Ranking minibinder variants against a Nannocystis DUF4398 protein

The target is a DUF4398 domain-containing protein from Nannocystis.

Target sequence: MPRLSLGLWLVLVFACGESPREVYTQGMKAEGEAERGPCKLVFDPQIGQNVISGDQIQSCLKGQEEALALYDKASALGLKDLDFERTRERARERAKRLQGMLTTLRELEQPEYPGGKAP

Starting binder, the first baseline: SDEERKRQLKELLKEFLLQGFFIAEELLEMRGNPAAQRAREEILEDLREALRRFKRALRNDPDGIEAMIARELRRIRREARRARRQ

Structure prediction before any mutation:
Amino acid sequence: MPRLSLGLWLVLVFACGESPREVYTQGMKAEGEAERGPCKLVFDPQIGQNVISGDQIQSCLKGQEEALALYDKASALGLKDLDFERTRERARERAKRLQGMLTTLRELEQPEYPGGKAP
Amino acid sequence: SDEERKRQLKELLKEFLLQGFFIAEELLEMRGNPAAQRAREEILEDLREALRRFKRALRNDPDGIEAMIARELRRIRREARRARRQ
């Protein structure tokens, strides 16, 4: 117990490095950066409709997926707070919606094939 | 020119799709309203079907696309309003 527990404890501390709450905060920061950046034009119907592209939706999705990965990590570290779980689920739902939007818009931009492959 | 007209119609289709996604987002936020969630699902399927119809019309009869888009958007908005009242 003493030697194995100490060695295992040190590995777990170094492997985790951060508390679940700190990882959750990092996820919220990443999500906020995405919302102020690439996602800003995606979800503002007055602004986004004039300048939005598949590339911009892809950038927004990437930021949302980064936040979701951090929320998943916080959950793996043991965070179980109801507010956190709602935030994580909403982030997952948003990422799924962005992926669906991206797929639909890319279908509009695909040429009529002869090969049927995306460039 | 023909290419400029097609480009403008594609931008109109893109705007239609984005407005449909925005309406679906608003319905999703009504999480305790089953009629809103059913309307959201129907609207998303309608957007996919409308995309297919509009791509065919862009090739075959582009003159009617603006009217078609306006009708679909009005229908989707009515459906969303009815669902929100339930």

All structures and binding outcomes here come from computation, not measurement.

Problem: What is the predicted binding outcome of F21Q?

Solution: A reduction. Phe21, on the binder's first helix, rests against Met101 and Thr104 on a target helix. Glutamine gives no reliable bound arrangement, which suggests that a polar amide cannot replace the hydrophobic ring.

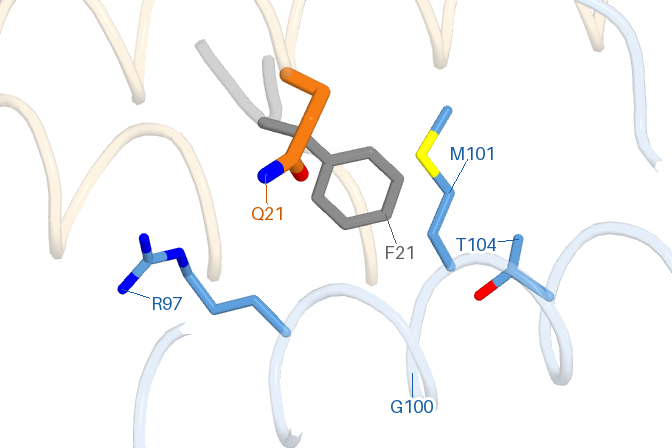
F21Q beside target Met101 and Thr104, with the old side chain gray, the new one orange and target residues blue. Throughout, dashed lines are the polar contacts of just the one model drawn; the text follows the consensus of the predictions, so the two can differ.

Problem: I need a binder at least as good as the baseline. Does K14I+E25W clear that bar?

Solution: No, it is predicted to fall short. Binder Lys14 touches target Leu108, and binder Glu25 forms a salt bridge with target Arg97. The variant cannot be placed confidently. Tryptophan cannot supply that charge pairing, but either change could be responsible.

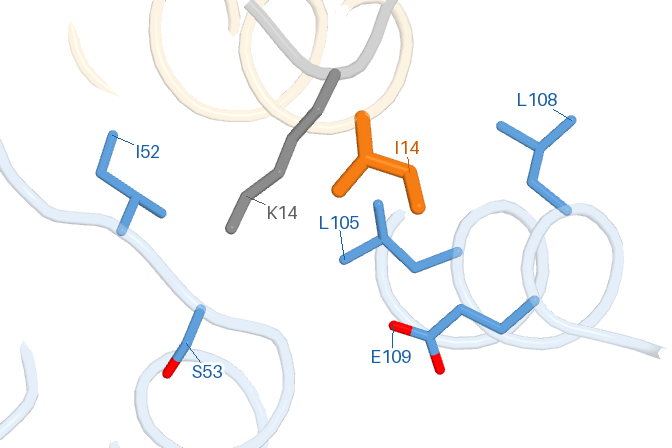
K14I with target Leu105, Leu108 and Glu109.

Problem: If the binder carried L51T, would binding get stronger?

Solution: No, it is expected to weaken instead. Leu51, on the binder's second helix, meets target Leu108. Shorter, more polar threonine probably covers that leucine poorly, though the variant's placement is uncertain.

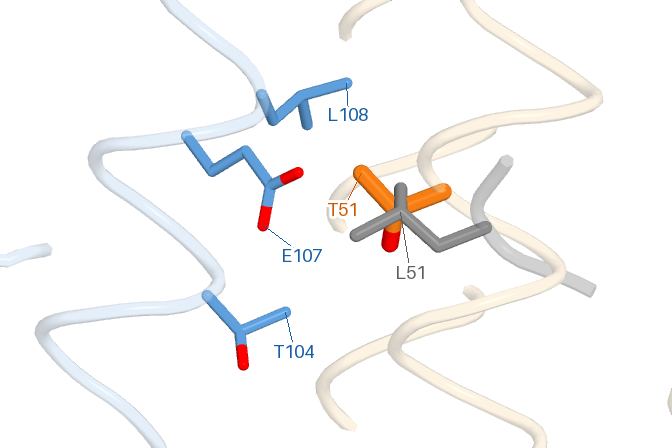
L51T near target Thr104, Glu107 and Leu108.

Problem: If K14H+F22E were made, would binding suffer?

Solution: Yes, predicted binding suffers. In the baseline, binder Lys14 lies against target Leu108 and binder Phe22 against target Pro45. No dependable complex emerges with histidine and a charged glutamate there, and their effects cannot be separated.

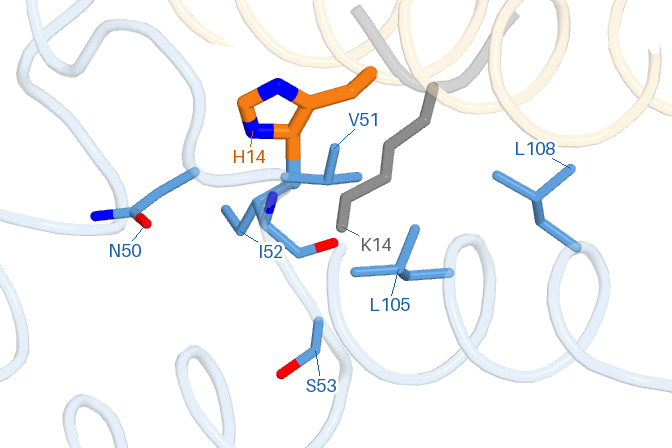
K14H with target Ser53, Leu105 and Leu108.

Problem: Does the L17K variant hold the target more tightly?

Solution: Seemingly not; its modelled grip stays similar. Binder Leu17 contacts target Thr104 and Leu105. With lysine the binder sits differently, and the new side chain reaches target Leu108 and forms a salt bridge with Glu109, perhaps offsetting the lost packing. The baseline stays.

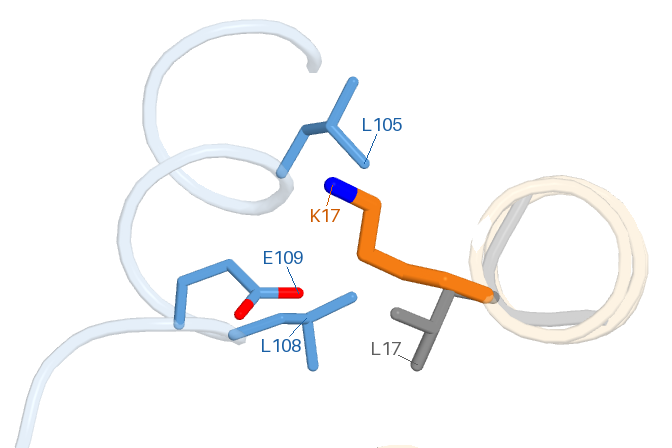
L17K near target Leu105, Leu108 and Glu109, with the old binder laid onto the new pose.

Problem: Is F21T expected to increase affinity?

Solution: No; a decrease is expected. As with glutamine, no trustworthy complex results. Threonine is probably too small and polar to cover target Met101 and Thr104 as phenylalanine does.

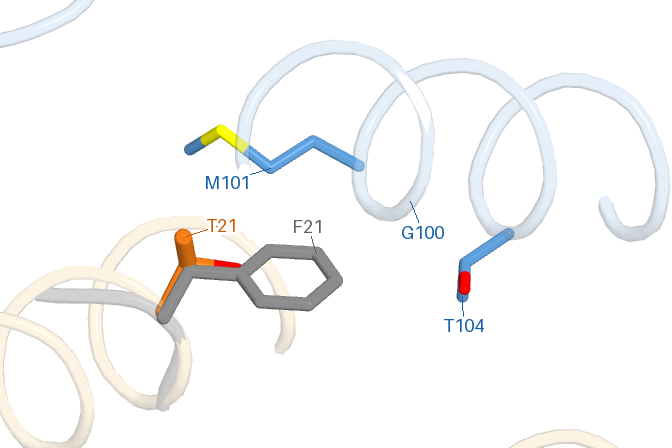
F21T near target Met101 and Thr104, with the variant laid onto the earlier design's pose.

Problem: What does L18G+F21W do to predicted binding?

Solution: It reduces it. Binder Leu18 touches target Gln49 and Ile52, while binder Phe21 covers target Met101 and Thr104. Glycine removes a side chain and can loosen a helix, and tryptophan may be too bulky. With both changed and the placement unclear, neither explanation is established.

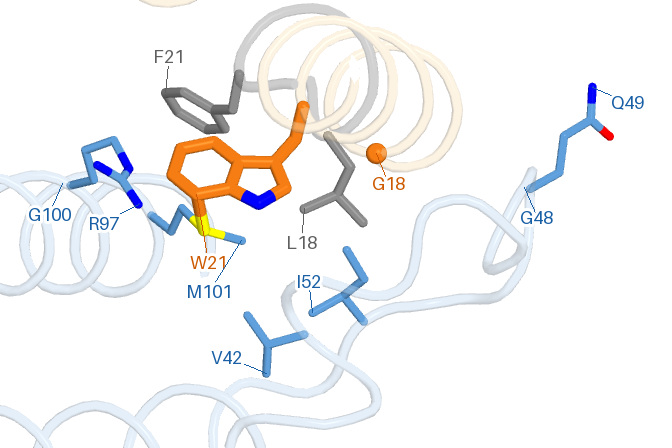
L18G+F21W with target Gln49, Ile52 and Met101.

Problem: Is F22Y at least as good as the baseline?

Solution: Yes, it is predicted to match it, though it is not carried forward. Binder Phe22 touches target Pro45, whereas tyrosine finds no lasting partner. The proline contact therefore appears to contribute little.

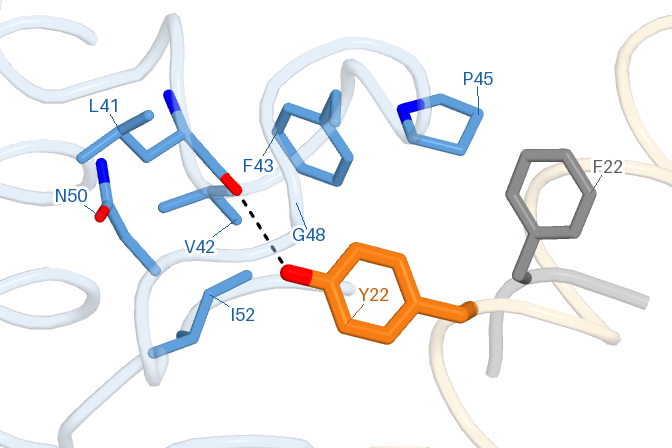
F22Y with target Leu41, Pro45 and Asn50.

Problem: If the binder carried F22A, would binding get stronger?

Solution: Yes, it is predicted to get far stronger. The ring against target Pro45 gives way to a methyl group against Val51, on a target strand. The binder shifts, so its Leu18 gains target Ser53 and Leu105, and its Phe21 also reaches Leu105. Binder Arg31 loses a salt bridge with target Glu93. The bulky ring probably keeps neighboring side chains from settling against the target. This variant becomes the baseline.

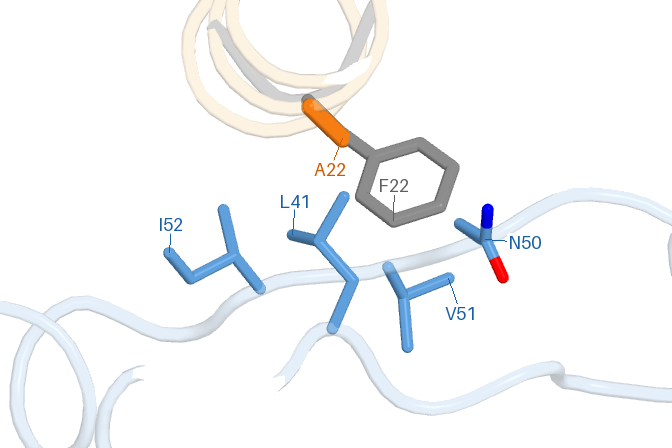
F22A near target Asn50, Val51 and Ile52, with the old binder laid onto the new pose.

Problem: If L18K were made, would binding suffer?

Solution: Yes, predicted binding suffers greatly. Binder Leu18 lies among target Ile52, Ser53 and Leu105. Lysine keeps Ile52 and Ser53, adding a backbone-to-backbone hydrogen bond with Ile52, but leaves Leu105. Binder Glu25 also switches its salt bridge from target Arg97 to Arg94. A charge likely suits the hydrophobic surroundings of Leu18 poorly.

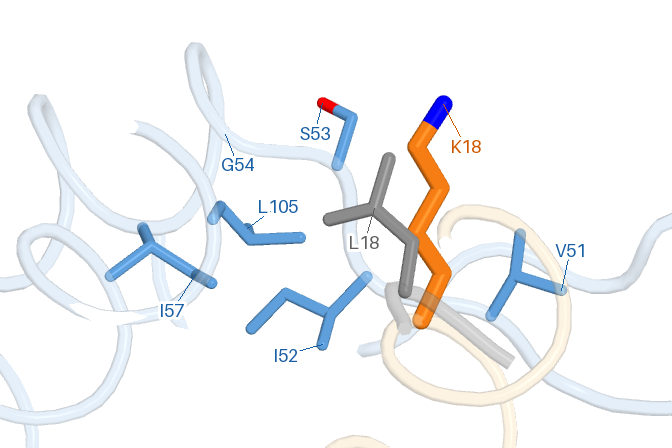
L18K with target Ile52, Ser53 and Leu105.

Problem: Does F21I+E26D hold the target more tightly?

Solution: Seemingly not; its modelled grip loosens. Binder Ile21 keeps target Met101 but trades Thr104 and Leu105 for Ile52 and Ile57. Binder Asp26 preserves the glutamate's hydrogen bond to target Asn50 and adds contact with Leu41. Reduced coverage of the target helix is a plausible cause, but neither change is tested alone.

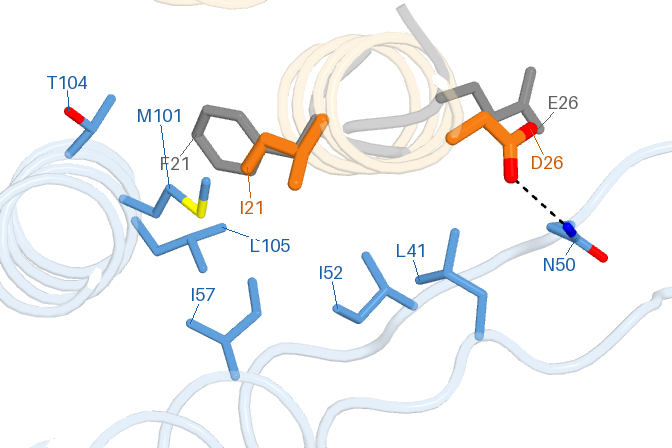
F21I+E26D with target Asn50, Met101, Thr104 and Leu105.

Problem: Is E26G expected to increase affinity?

Solution: No; a decrease is expected. Binder Glu26 lies against target Asn50 and hydrogen-bonds to it, while glycine only grazes target Leu41. The lost bond and a more flexible binder helix may both matter.

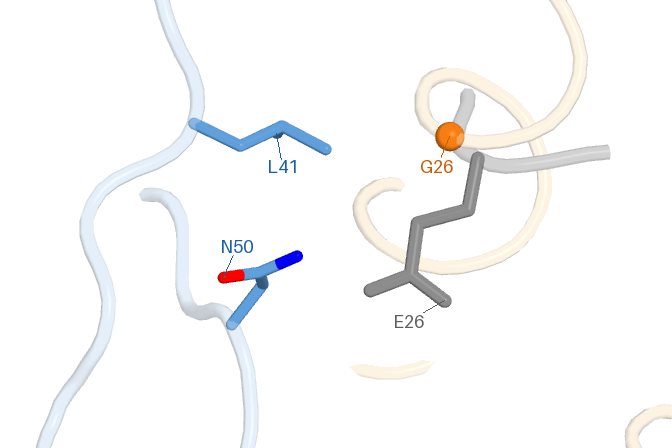
E26G beside target Leu41 and Asn50.

Problem: What is the predicted binding outcome of A22L+L51Q?

Solution: A large reduction. Binder Leu22 keeps the alanine's contact with target Val51 and adds Leu41 and Asn50. Binder Gln51 merely brushes target Thr104 and Leu108, giving up the leucine's packing against Leu108. Binder Lys14 also loses Leu108. Renewed bulk at binder position 22 and polarity at 51 could each contribute.

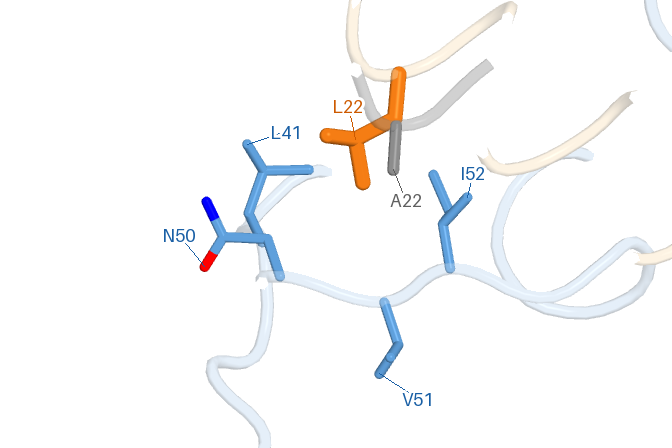
A22L with target Leu41, Asn50 and Val51.

Problem: I need to match or beat the baseline. Does L17H clear that bar?

Solution: Yes, it matches it in the prediction. Histidine keeps target Thr104 and exchanges Leu105 for Leu108. Binder Lys10 gains a hydrogen bond to the backbone of target Gln110, while binder Phe21 loses some packing. These effects may cancel, and the baseline is retained.

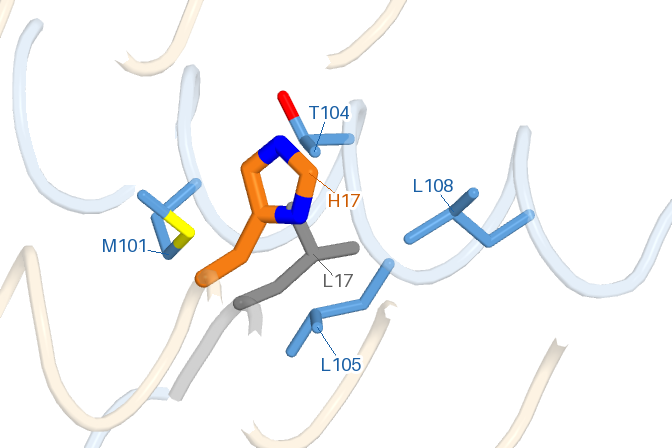
L17H with target Thr104, Leu105 and Leu108.

Problem: If the binder carried R77K, would binding get stronger?

Solution: No, computed binding stays about the same. Arg77, on the binder's third helix, hardly reaches target Gln49, while lysine hydrogen-bonds to it. Such a bond may gain little over bonding to water. Arginine stays.

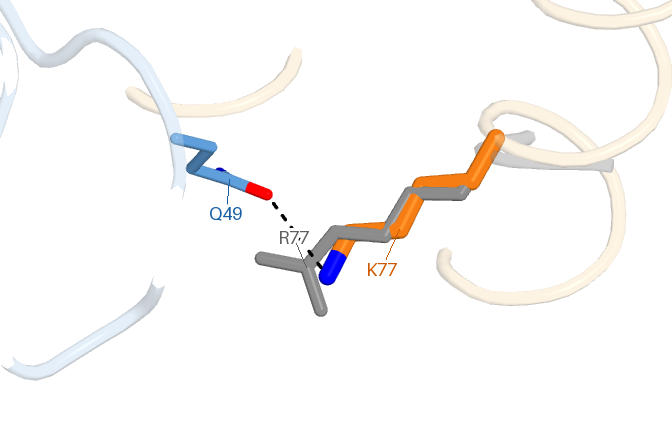
R77K beside target Gln49.

Problem: If F21A+N33H were made, would binding suffer?

Solution: Yes, it is expected to suffer. Binder Ala21 retains target Met101 but loses Thr104 and Leu105, and the binder shifts. Binder loop position 33 has no stable target contact with either residue, so the missing ring is the likelier cause, though it is not isolated here.

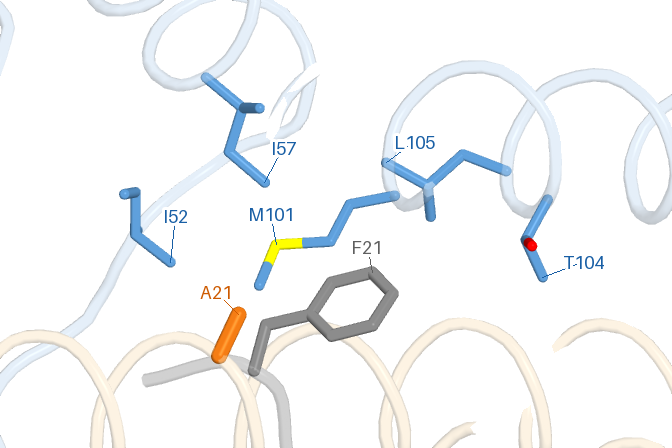
F21A with target Met101, Thr104 and Leu105.

Problem: Does the E25R variant hold the target more tightly?

Solution: Seemingly not; its modelled grip loosens sharply. Binder Glu25 lies against target Leu41, Arg97 and Met101 and pairs with the charge of Arg97. Arginine keeps Leu41 and hydrogen-bonds to the backbone of target Cys39, but loses the rest. Replacing attraction to Arg97 with a like charge probably explains the drop.

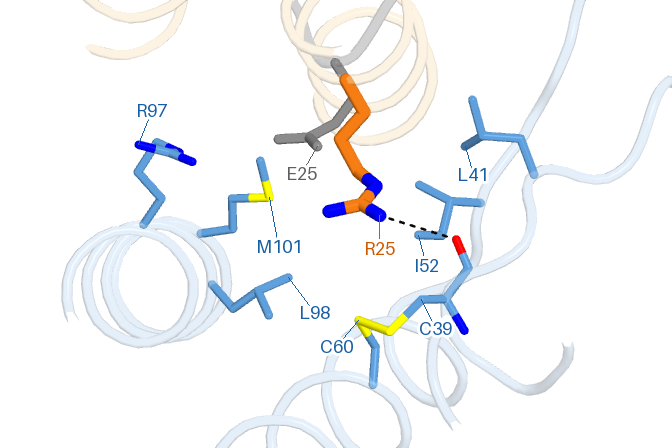
E25R with target Cys39, Leu41, Arg97 and Met101.

Problem: Is L17F+R48K expected to increase affinity?

Solution: No; no meaningful shift is expected, and the baseline stands. Like histidine, phenylalanine at binder position 17 keeps target Thr104 and swaps Leu105 for Leu108. Binder position 48 makes no persistent target contact before or after.

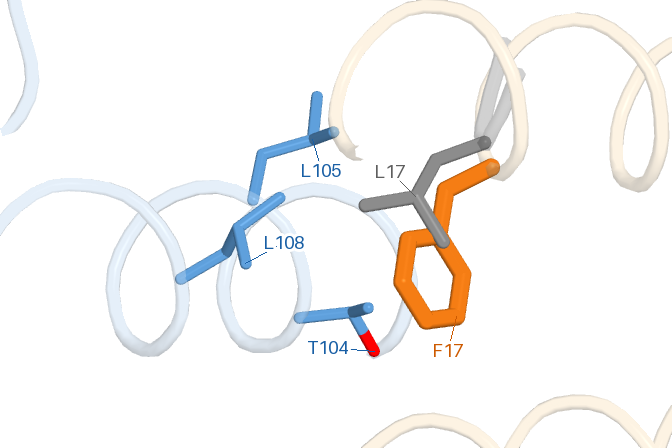
L17F with target Thr104, Leu105 and Leu108.

Problem: What is the predicted binding outcome of L13M+L28V?

Solution: An improvement. Binder Met13 touches target Leu108 and binder Val28 touches target Arg97, just as the leucines do, so these contacts do not explain the gain. Elsewhere, binder Leu44 gains target Arg97 and binder Leu51 gains target Thr104, while binder Leu18 loses target Ile52. The second helix may seat more closely. Neither change can be credited alone, and both are carried forward.

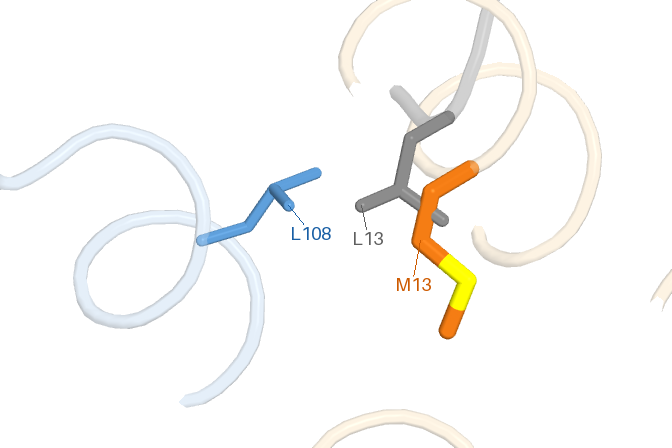
L13M beside target Leu108.

The best design overall is L13M+F22A+L28V. It has a confidently modelled interface and is predicted to bind far better than the start.

Final sequence: SDEERKRQLKELMKEFLLQGFAIAEELVEMRGNPAAQRAREEILEDLREALRRFKRALRNDPDGIEAMIARELRRIRREARRARRQ

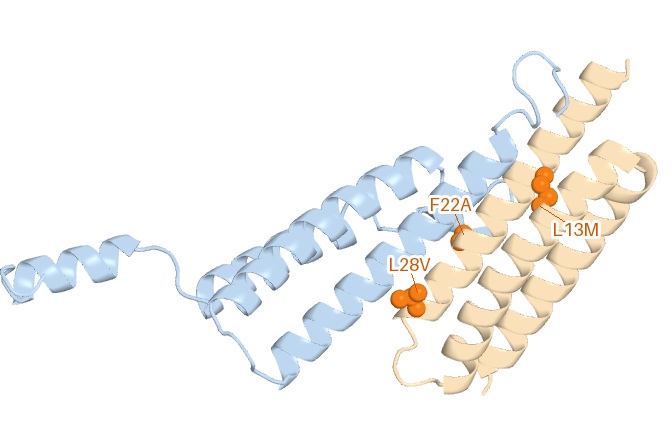
The final complex, with the target pale blue, the binder pale orange and side chains that differ from the start as orange spheres.

The predictions favor hydrophobic coverage of the target helix bearing Met101, Thr104, Leu105 and Leu108. Binder Phe21 is central, as every variant replacing it ranks lower. Leucine is preferred at binder positions 18 and 51, and Met13 with Val28 is favored as a pair. Binder position 22 does best with a small side chain, alanine, against target Val51.

Around that core, the predictions favor binder Glu25 for its salt bridge with target Arg97 and binder Glu26 for its hydrogen bond with target Asn50. Binder position 17 tolerates varied side chains, and 77 accepts arginine or lysine. In the binder, they argue against positive charge at 18 or 25, bulk at 22, glycine at 26, and polar side chains at 21 or 51.